Q: The target is a HEPN domain protein from Methanobrevibacter.

Target sequence: MGFDWNKFYDVGIFLLDYSDKEEYQRSGIGRLYYACFGESRLYYEKAFLSVLPSKDSHSILIATLENSIYEEEQELGEYLHKLRNSRNRADYGVKLKRYDVNNSRNNAKLILKLLDEFYRNPVRPI

Starting nanobody, numbered sequentially along its chain: QVQLQESGGGLVQAGGSLRLSCAASGSGVNLYITGWYRQAPGKQREFVAISVGDSAAYAGSVKGRFTISRDNAKNTVYLQMNSLEPEDTAVYYCNVAQDKKKYWGQGTQVTVSA

Co-folded model of the target and the binder:
């Protein structure tokens, strides 16, 4: 098995808690997003029996989840979409707003909790 | 409101090809996110393909055999199905996602005989 993407969540939280300086906050949001993207991709590959393309993999993953026939997968996609928007602002935006930091913490935590619940109580029939 | 109508289904022998069409109508049609799903008798509807802009992903069982595409001038989504197998027998549904809503067609039957 490859890298454990949950370790990026721990790094992300550490960076956010270490300093209020923007470079730590922006970097922390980035790690939170990649933790959630990595874990969501692993879920996608098993649940959809599909491999993401190398191009536009983030957009495809989010759209496929949001377009799912299962409401639980739609919810995962919606929060991953919101977290990606916060990461984009953290990477490229002139301003980083406090709600981006707070929402990133909350959305990343929820995404990983949803994925854990999906593994324990599968959304899809056998 | 967007309305979708699939066509192009039918009976085909294994190894054959079909091209499904999905005509979209209504105001404000946007085919940026489109997909194909299928439902065999007694089974749940399952993912076949999705397109986002110029990128696509496919279920592993159809990758390399099926191709999703669209023609924005005709407001039409396509699914080219090659090397069909009896296991591809199903009702095929197109869908379009826009403005936080999902729109589905009524489906077209594809039957692949051995």
């Amino acid at each position: 098995m490859g890298f454990d993407w949950n370790k990026f969540y721990d790094v992300g939280i550490f960076l956010l808690d270490y300093s209020d300086k923007e470079e730590y906050q922006r970097s922390g949001i980035g790690r939170l997003y990649y933790a959630c993207f990595g874990e969501s991709r692993l879920y996608y590959e098993k649940a959809f029996l599909s491999v993401l393309p190398s191009k536009d993999s983030h957009s495809i993953l989010i759209a496929t989840l949001e377009n799912s026939i299962y409401e639980e997968e739609q919810e995962l996609g919606e929060y991953l979409h919101k977290l990606r928007n916060s990461r984009n602002r953290a990477d490229y935006g002139v301003k980083l707003k406090r709600y981006d930091v707070n929402n990133s913490r909350n959305n990343a935590k929820l995404i990983l909790k949803l994925l854990d619940e999906f593994y324990r109580n599968p959304v899809r029939p056998i | 409101q967007v309305q979708l109508q699939e066509s192009g289904g039918g009976l085909v022998q294994a190894g054959g090809s079909l091209r499904l069409s999905c005509a979209a109508s209504g105001s404000g049609v946007n085919l940026y996110i489109t997909g194909w799903y299928r439902q065999a008798p007694g089974k749940q509807r399952e993912f076949v393909a999705i397109s986002v802009g110029d990128s696509a992903a496919y279920a592993g069982s159809v990758k390399g055999r099926f191709t999703i595409s669209r023609d924005n001038a005709k407001n039409t989504v396509y699914l080219q199905m090659n090397s069909l197998e009896p296991e591809d027998t199903a009702v095929y549904y197109c869908n379009v996602a826009q403005d936080k809503k999902k729109y589905w067609g009524q489906g077209t039957q594809v039957t692949v005989s051995a």

A: All structures and binding effects here are computed estimates that no experiment has tested.

Q: What does I to N at position 33, in the binder's CDR1, do?

A: Predicted binding is essentially unchanged, so the starting sequence remains the working design. I33 rests against the target's A63, whereas asparagine hydrogen bonds to the target's N67. Trading a nonpolar contact for a polar one seems to come out even.

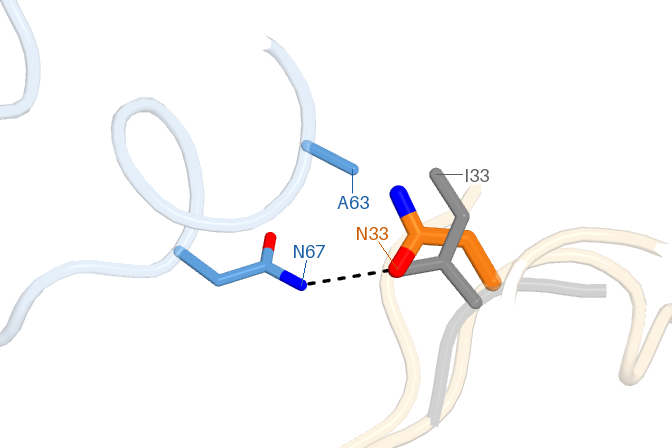
I to N at position 33 beside target A63 and N67, with the old side chain gray, the new one orange and target residues blue. Dashes in these pictures mark polar contacts in a single prediction; the description keeps to bonds found in a majority of the models.

Q: What about A to Y at position 97 and K to G at position 100, both in CDR3?

A: Predicted binding is improved, and both enter the working design. A97 only grazes the target's N67, while the larger tyrosine lies against both E66 and N67. Neither residue at position 100 makes a steady contact here. The added packing is a plausible cause, but the pair's effects cannot be separated.

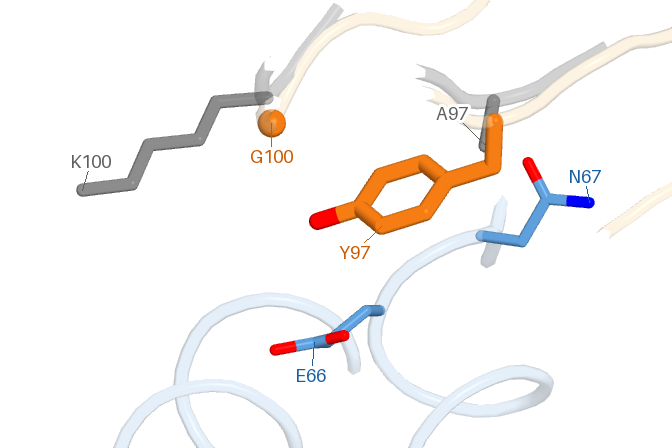
A to Y at position 97 and K to G at position 100, with target E66 and N67.

Q: And I to R at position 50 with Y to L at position 58, in CDR2?

A: Predicted binding is greatly reduced, and the variant has no reliable placement. In the working design, I50 packs against the target's A63 and T64, and the backbone of Y58 hydrogen bonds to the target's S50. A long, charged arginine probably suits that packing site poorly, though the leucine may contribute.

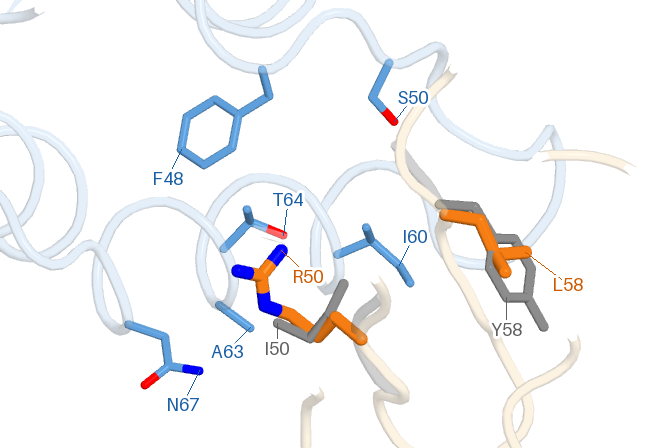
I to R at position 50 and Y to L at position 58, overlaid on the earlier pose near target S50, A63 and T64.

Q: How does I to Q at position 50 fare?

A: It leaves predicted binding reduced, so isoleucine stays. Glutamine contacts the target's I60 and A63 and hydrogen bonds to N67, but gives up T64. The binder's I33 also loses the target's A63, and its Y37 loses a bond to the N67 backbone. The new bond apparently cannot replace a compact hydrophobic fit.

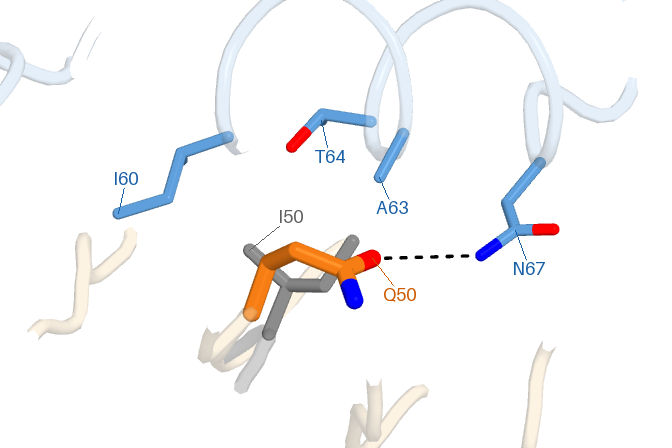
I to Q at position 50, with target I60, A63, T64 and N67.

Q: What follows from K to E at position 102, in CDR3?

A: Predicted binding is sharply reduced, with no dependable pose, and lysine is kept. K102 lies against the target's N67 and hydrogen bonds to Q74 and the backbone of S68. Glutamate cannot donate hydrogen bonds as lysine does, and its charge may be repelled by the target's nearby E66.

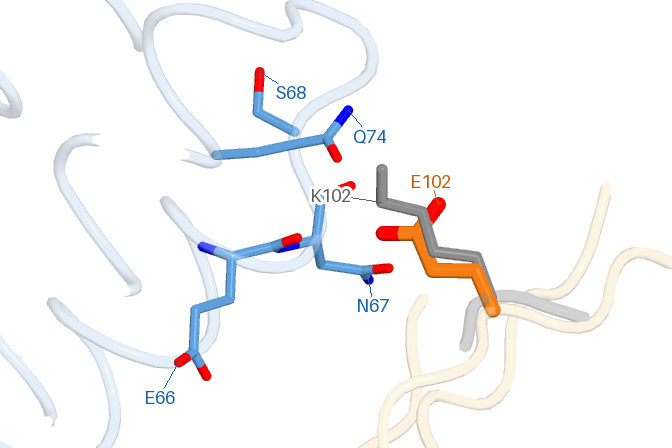
K to E at position 102, overlaid on the earlier pose near target E66, N67, S68 and Q74.

Q: Suppose CDR2 takes A to Q at position 56 and A to P at position 57?

A: Predicted binding is greatly reduced, so neither is adopted. Both alanines brush the target's P53 and I60, and position 57 also skims Y44 and S50. The variant's pose is too uncertain to give contacts. Larger residues may crowd this spot, or proline may distort the backbone.

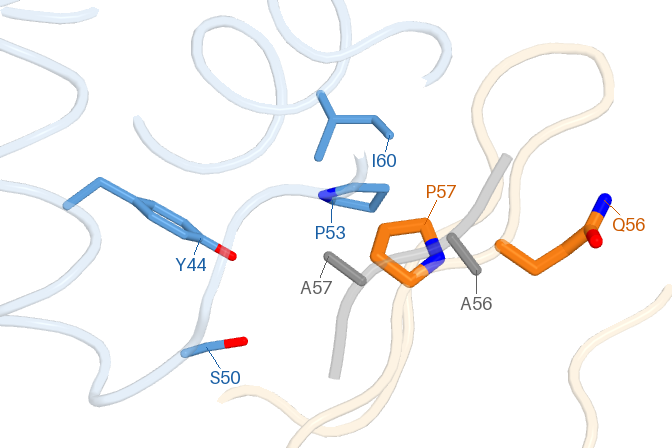
A to Q at position 56 and A to P at position 57, with target Y44, S50, P53 and I60.

Q: What happens with I to Y at position 50?

A: Predicted binding is heavily reduced, with no trustworthy pose. Tyrosine is probably too bulky for the space isoleucine fills against the target's A63 and T64. Considered alongside arginine and glutamine, this suggests a need for a compact nonpolar side chain. I50 stays.

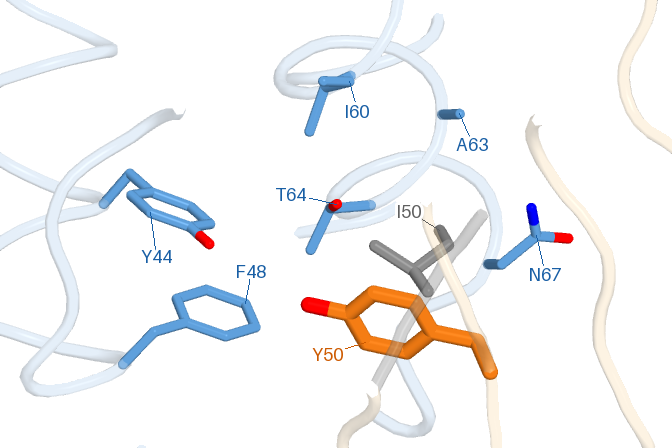
I to Y at position 50, with target residues including I60, A63, T64 and N67.

Q: How about Y to P at position 58 with Y to T at position 97?

A: Predicted binding is reduced, and both tyrosines remain. Proline preserves the backbone bond to the target's S50. Threonine hydrogen bonds to the target's N67 but lacks the ring's packing against E66 and N67. The binder's N95 and K102 also lose bonds to the target's N67 and Q74, respectively. Either substitution could be responsible.

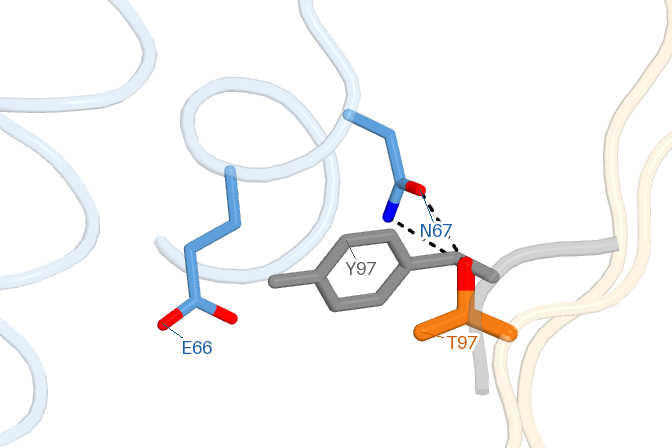
Y to T at position 97, with target E66 and N67.

Q: And S to M at position 55, in CDR2, with Y to K at position 97?

A: Together they leave predicted binding greatly reduced and the pose unresolved, so both are dropped. S55 nestles against the target's D56 and I60, hydrogen bonding to D56, while Y97 covers the target's E66 and N67. Methionine may be too large, or flexible lysine may replace the ring poorly.

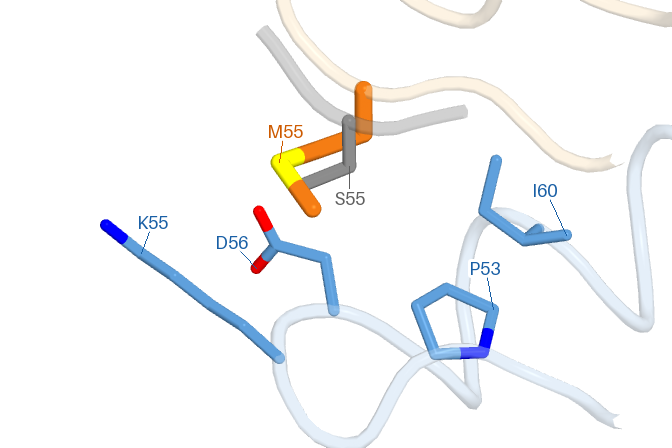
S to M at position 55, with target P53, K55, D56 and I60.

Q: What comes of S to A at position 55 and A to G at position 57?

A: Predicted binding is improved, and the working design takes both. A55 still packs against the target's D56 and I60, without the hydrogen bond, and G57 only brushes I60. Elsewhere, the binder's I50 reaches the target's N67, while Y97 gains contact with the target's Q74 and a hydrogen bond to E78. Trimming CDR2 may let the whole binder settle more snugly.

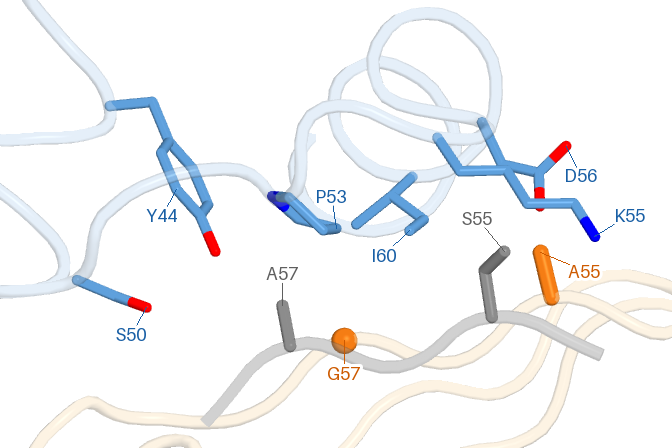
S to A at position 55 and A to G at position 57, with target residues including P53, D56 and I60.

Q: What about T to V at position 34, in CDR1, with A to S at position 55?

A: Predicted binding is about the same, and neither is carried forward. Threonine and valine alike scarcely reach the target's N67, and serine restores the bond to the target's D56. Unless the effects cancel, that bond matters little, pointing to G57 as the likelier source of the previous gain.

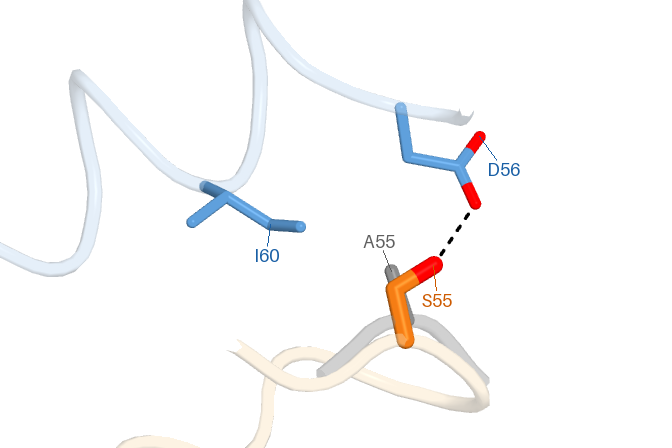
A to S at position 55, with target D56 and I60.

Q: How does I to N at position 33 fare in the current working design?

A: Here predicted binding is improved, and N33 is adopted. Asparagine retains isoleucine's packing against the target's A63 while hydrogen bonding to its backbone and to N67. The binder's Y37 and N95 also gain bonds to the target's N67. This substitution was neutral earlier, so the intervening changes probably position it better.

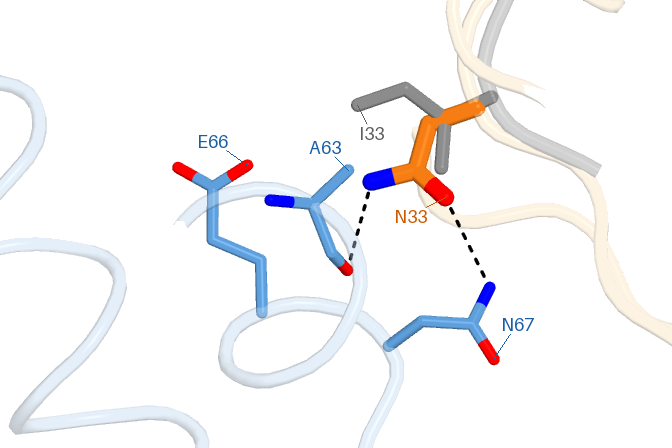
I to N at position 33, with target A63, E66 and N67.

Q: And G to S at position 57 with Y to F at position 97?

A: Predicted binding is reduced, so both are set aside. Phenylalanine still covers the target's E66, N67, Q74 and E78, but lacks the hydroxyl that bonds to E78. Serine presses on the target's I60, which glycine only grazes, and the binder's Y37 loses a bond to the target's N67. Both the missing hydroxyl and crowding could matter.

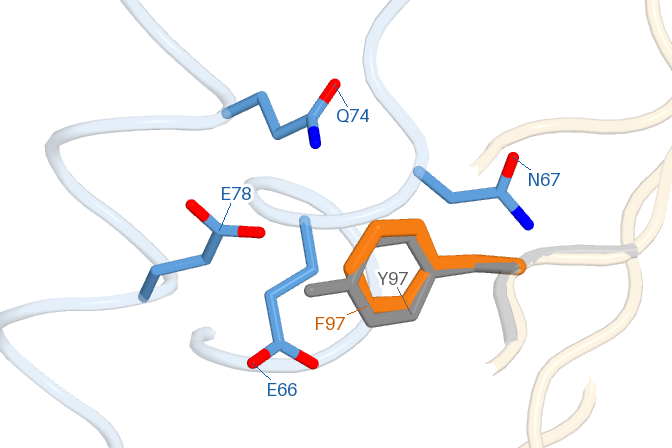
Y to F at position 97, with target E66, N67, Q74 and E78.

Q: What do A to I at position 56 and G to A at position 57 do?

A: With this pair, predicted binding is reduced, and the working design stands. Isoleucine, like the alanine it replaces, hardly meets the target's P53 and I60. A57 now leans on I60, and the binder's Y37 again loses a bond to the target's N67. Even a methyl at position 57 may shift the binder, though I56 is not cleared.

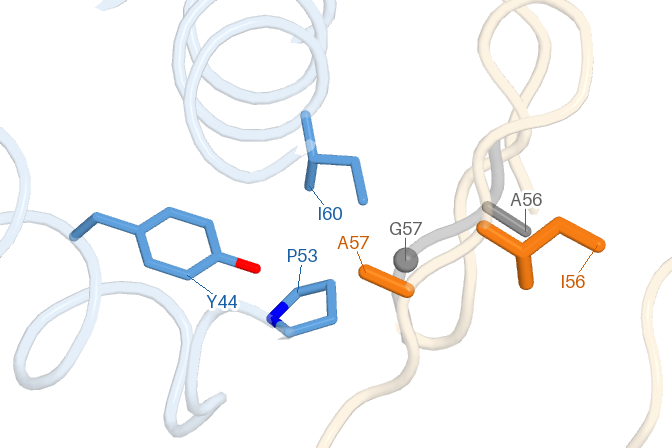
A to I at position 56 and G to A at position 57, with target Y44, P53 and I60.

Q: What about G to V at position 57 alone?

A: Predicted binding is greatly reduced, and glycine stays. Valine adds packing against the target's P53 and I60, but the binder's Y37 loses a bond to the target's N67, F47 loses the target's T64, and I50 loses its A63. A side chain here seems to act as a wedge, gaining local contact at the expense of the wider interface.

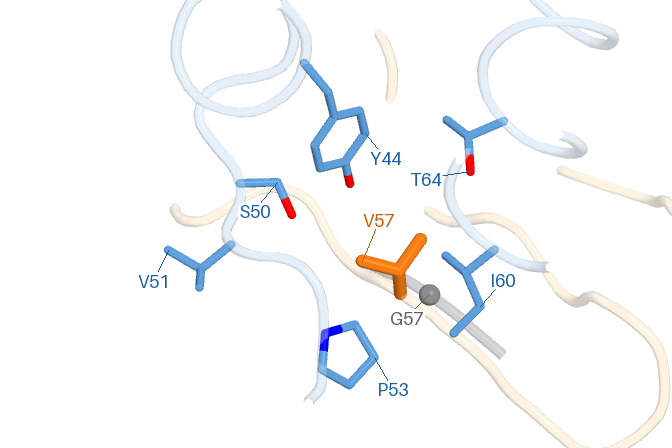
G to V at position 57, with target residues including P53, I60 and T64.

Q: And G to S at position 53, in CDR2?

A: Predicted binding is effectively unchanged, so G53 remains. Neither residue holds a steady contact with the target, which probably explains the tolerance.

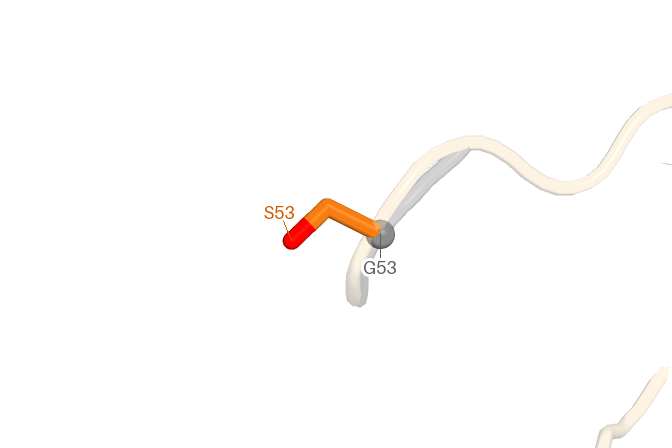
G to S at position 53, with no target residue close enough to draw.

Q: Which design is best overall?

A: The working design with N33, A55, G57, Y97 and G100. Its predicted binding is greatly improved over the start, and its interface is confidently modeled.

Final sequence: QVQLQESGGGLVQAGGSLRLSCAASGSGVNLYNTGWYRQAPGKQREFVAISVGDAAGYAGSVKGRFTISRDNAKNTVYLQMNSLEPEDTAVYYCNVYQDGKKYWGQGTQVTVSA

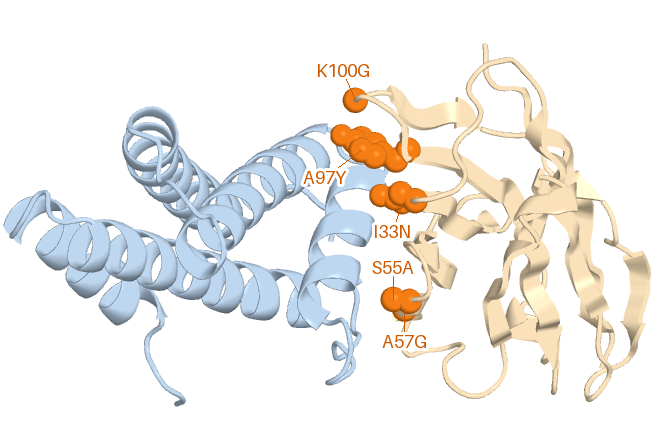
The final complex, with the target pale blue, the binder pale orange and side chains that differ from the start as orange spheres.

Q: What does this target want from a binder?

A: The predictions favor hydrogen bonding around the target's N67, supplied by the binder's N33, Y37 and N95. Beside it, they favor compact, hydrophobic I50 against the target's A63 and T64. In CDR3, they favor tyrosine at position 97, with its ring over the target's E66 and N67 and its hydroxyl at E78, and lysine at position 102, bonding to the target's S68 backbone and Q74.

The binder's framework also contributes, though it was never varied: F47 meets the target's F48 and T64, while R45 and W104 meet its I69.

Near the target's D56 and I60, the predictions favor small residues: alanine or serine at binder position 55, and especially glycine at 57. They argue against bulk at 57, large or polar replacements at 50, and negative charge at 102.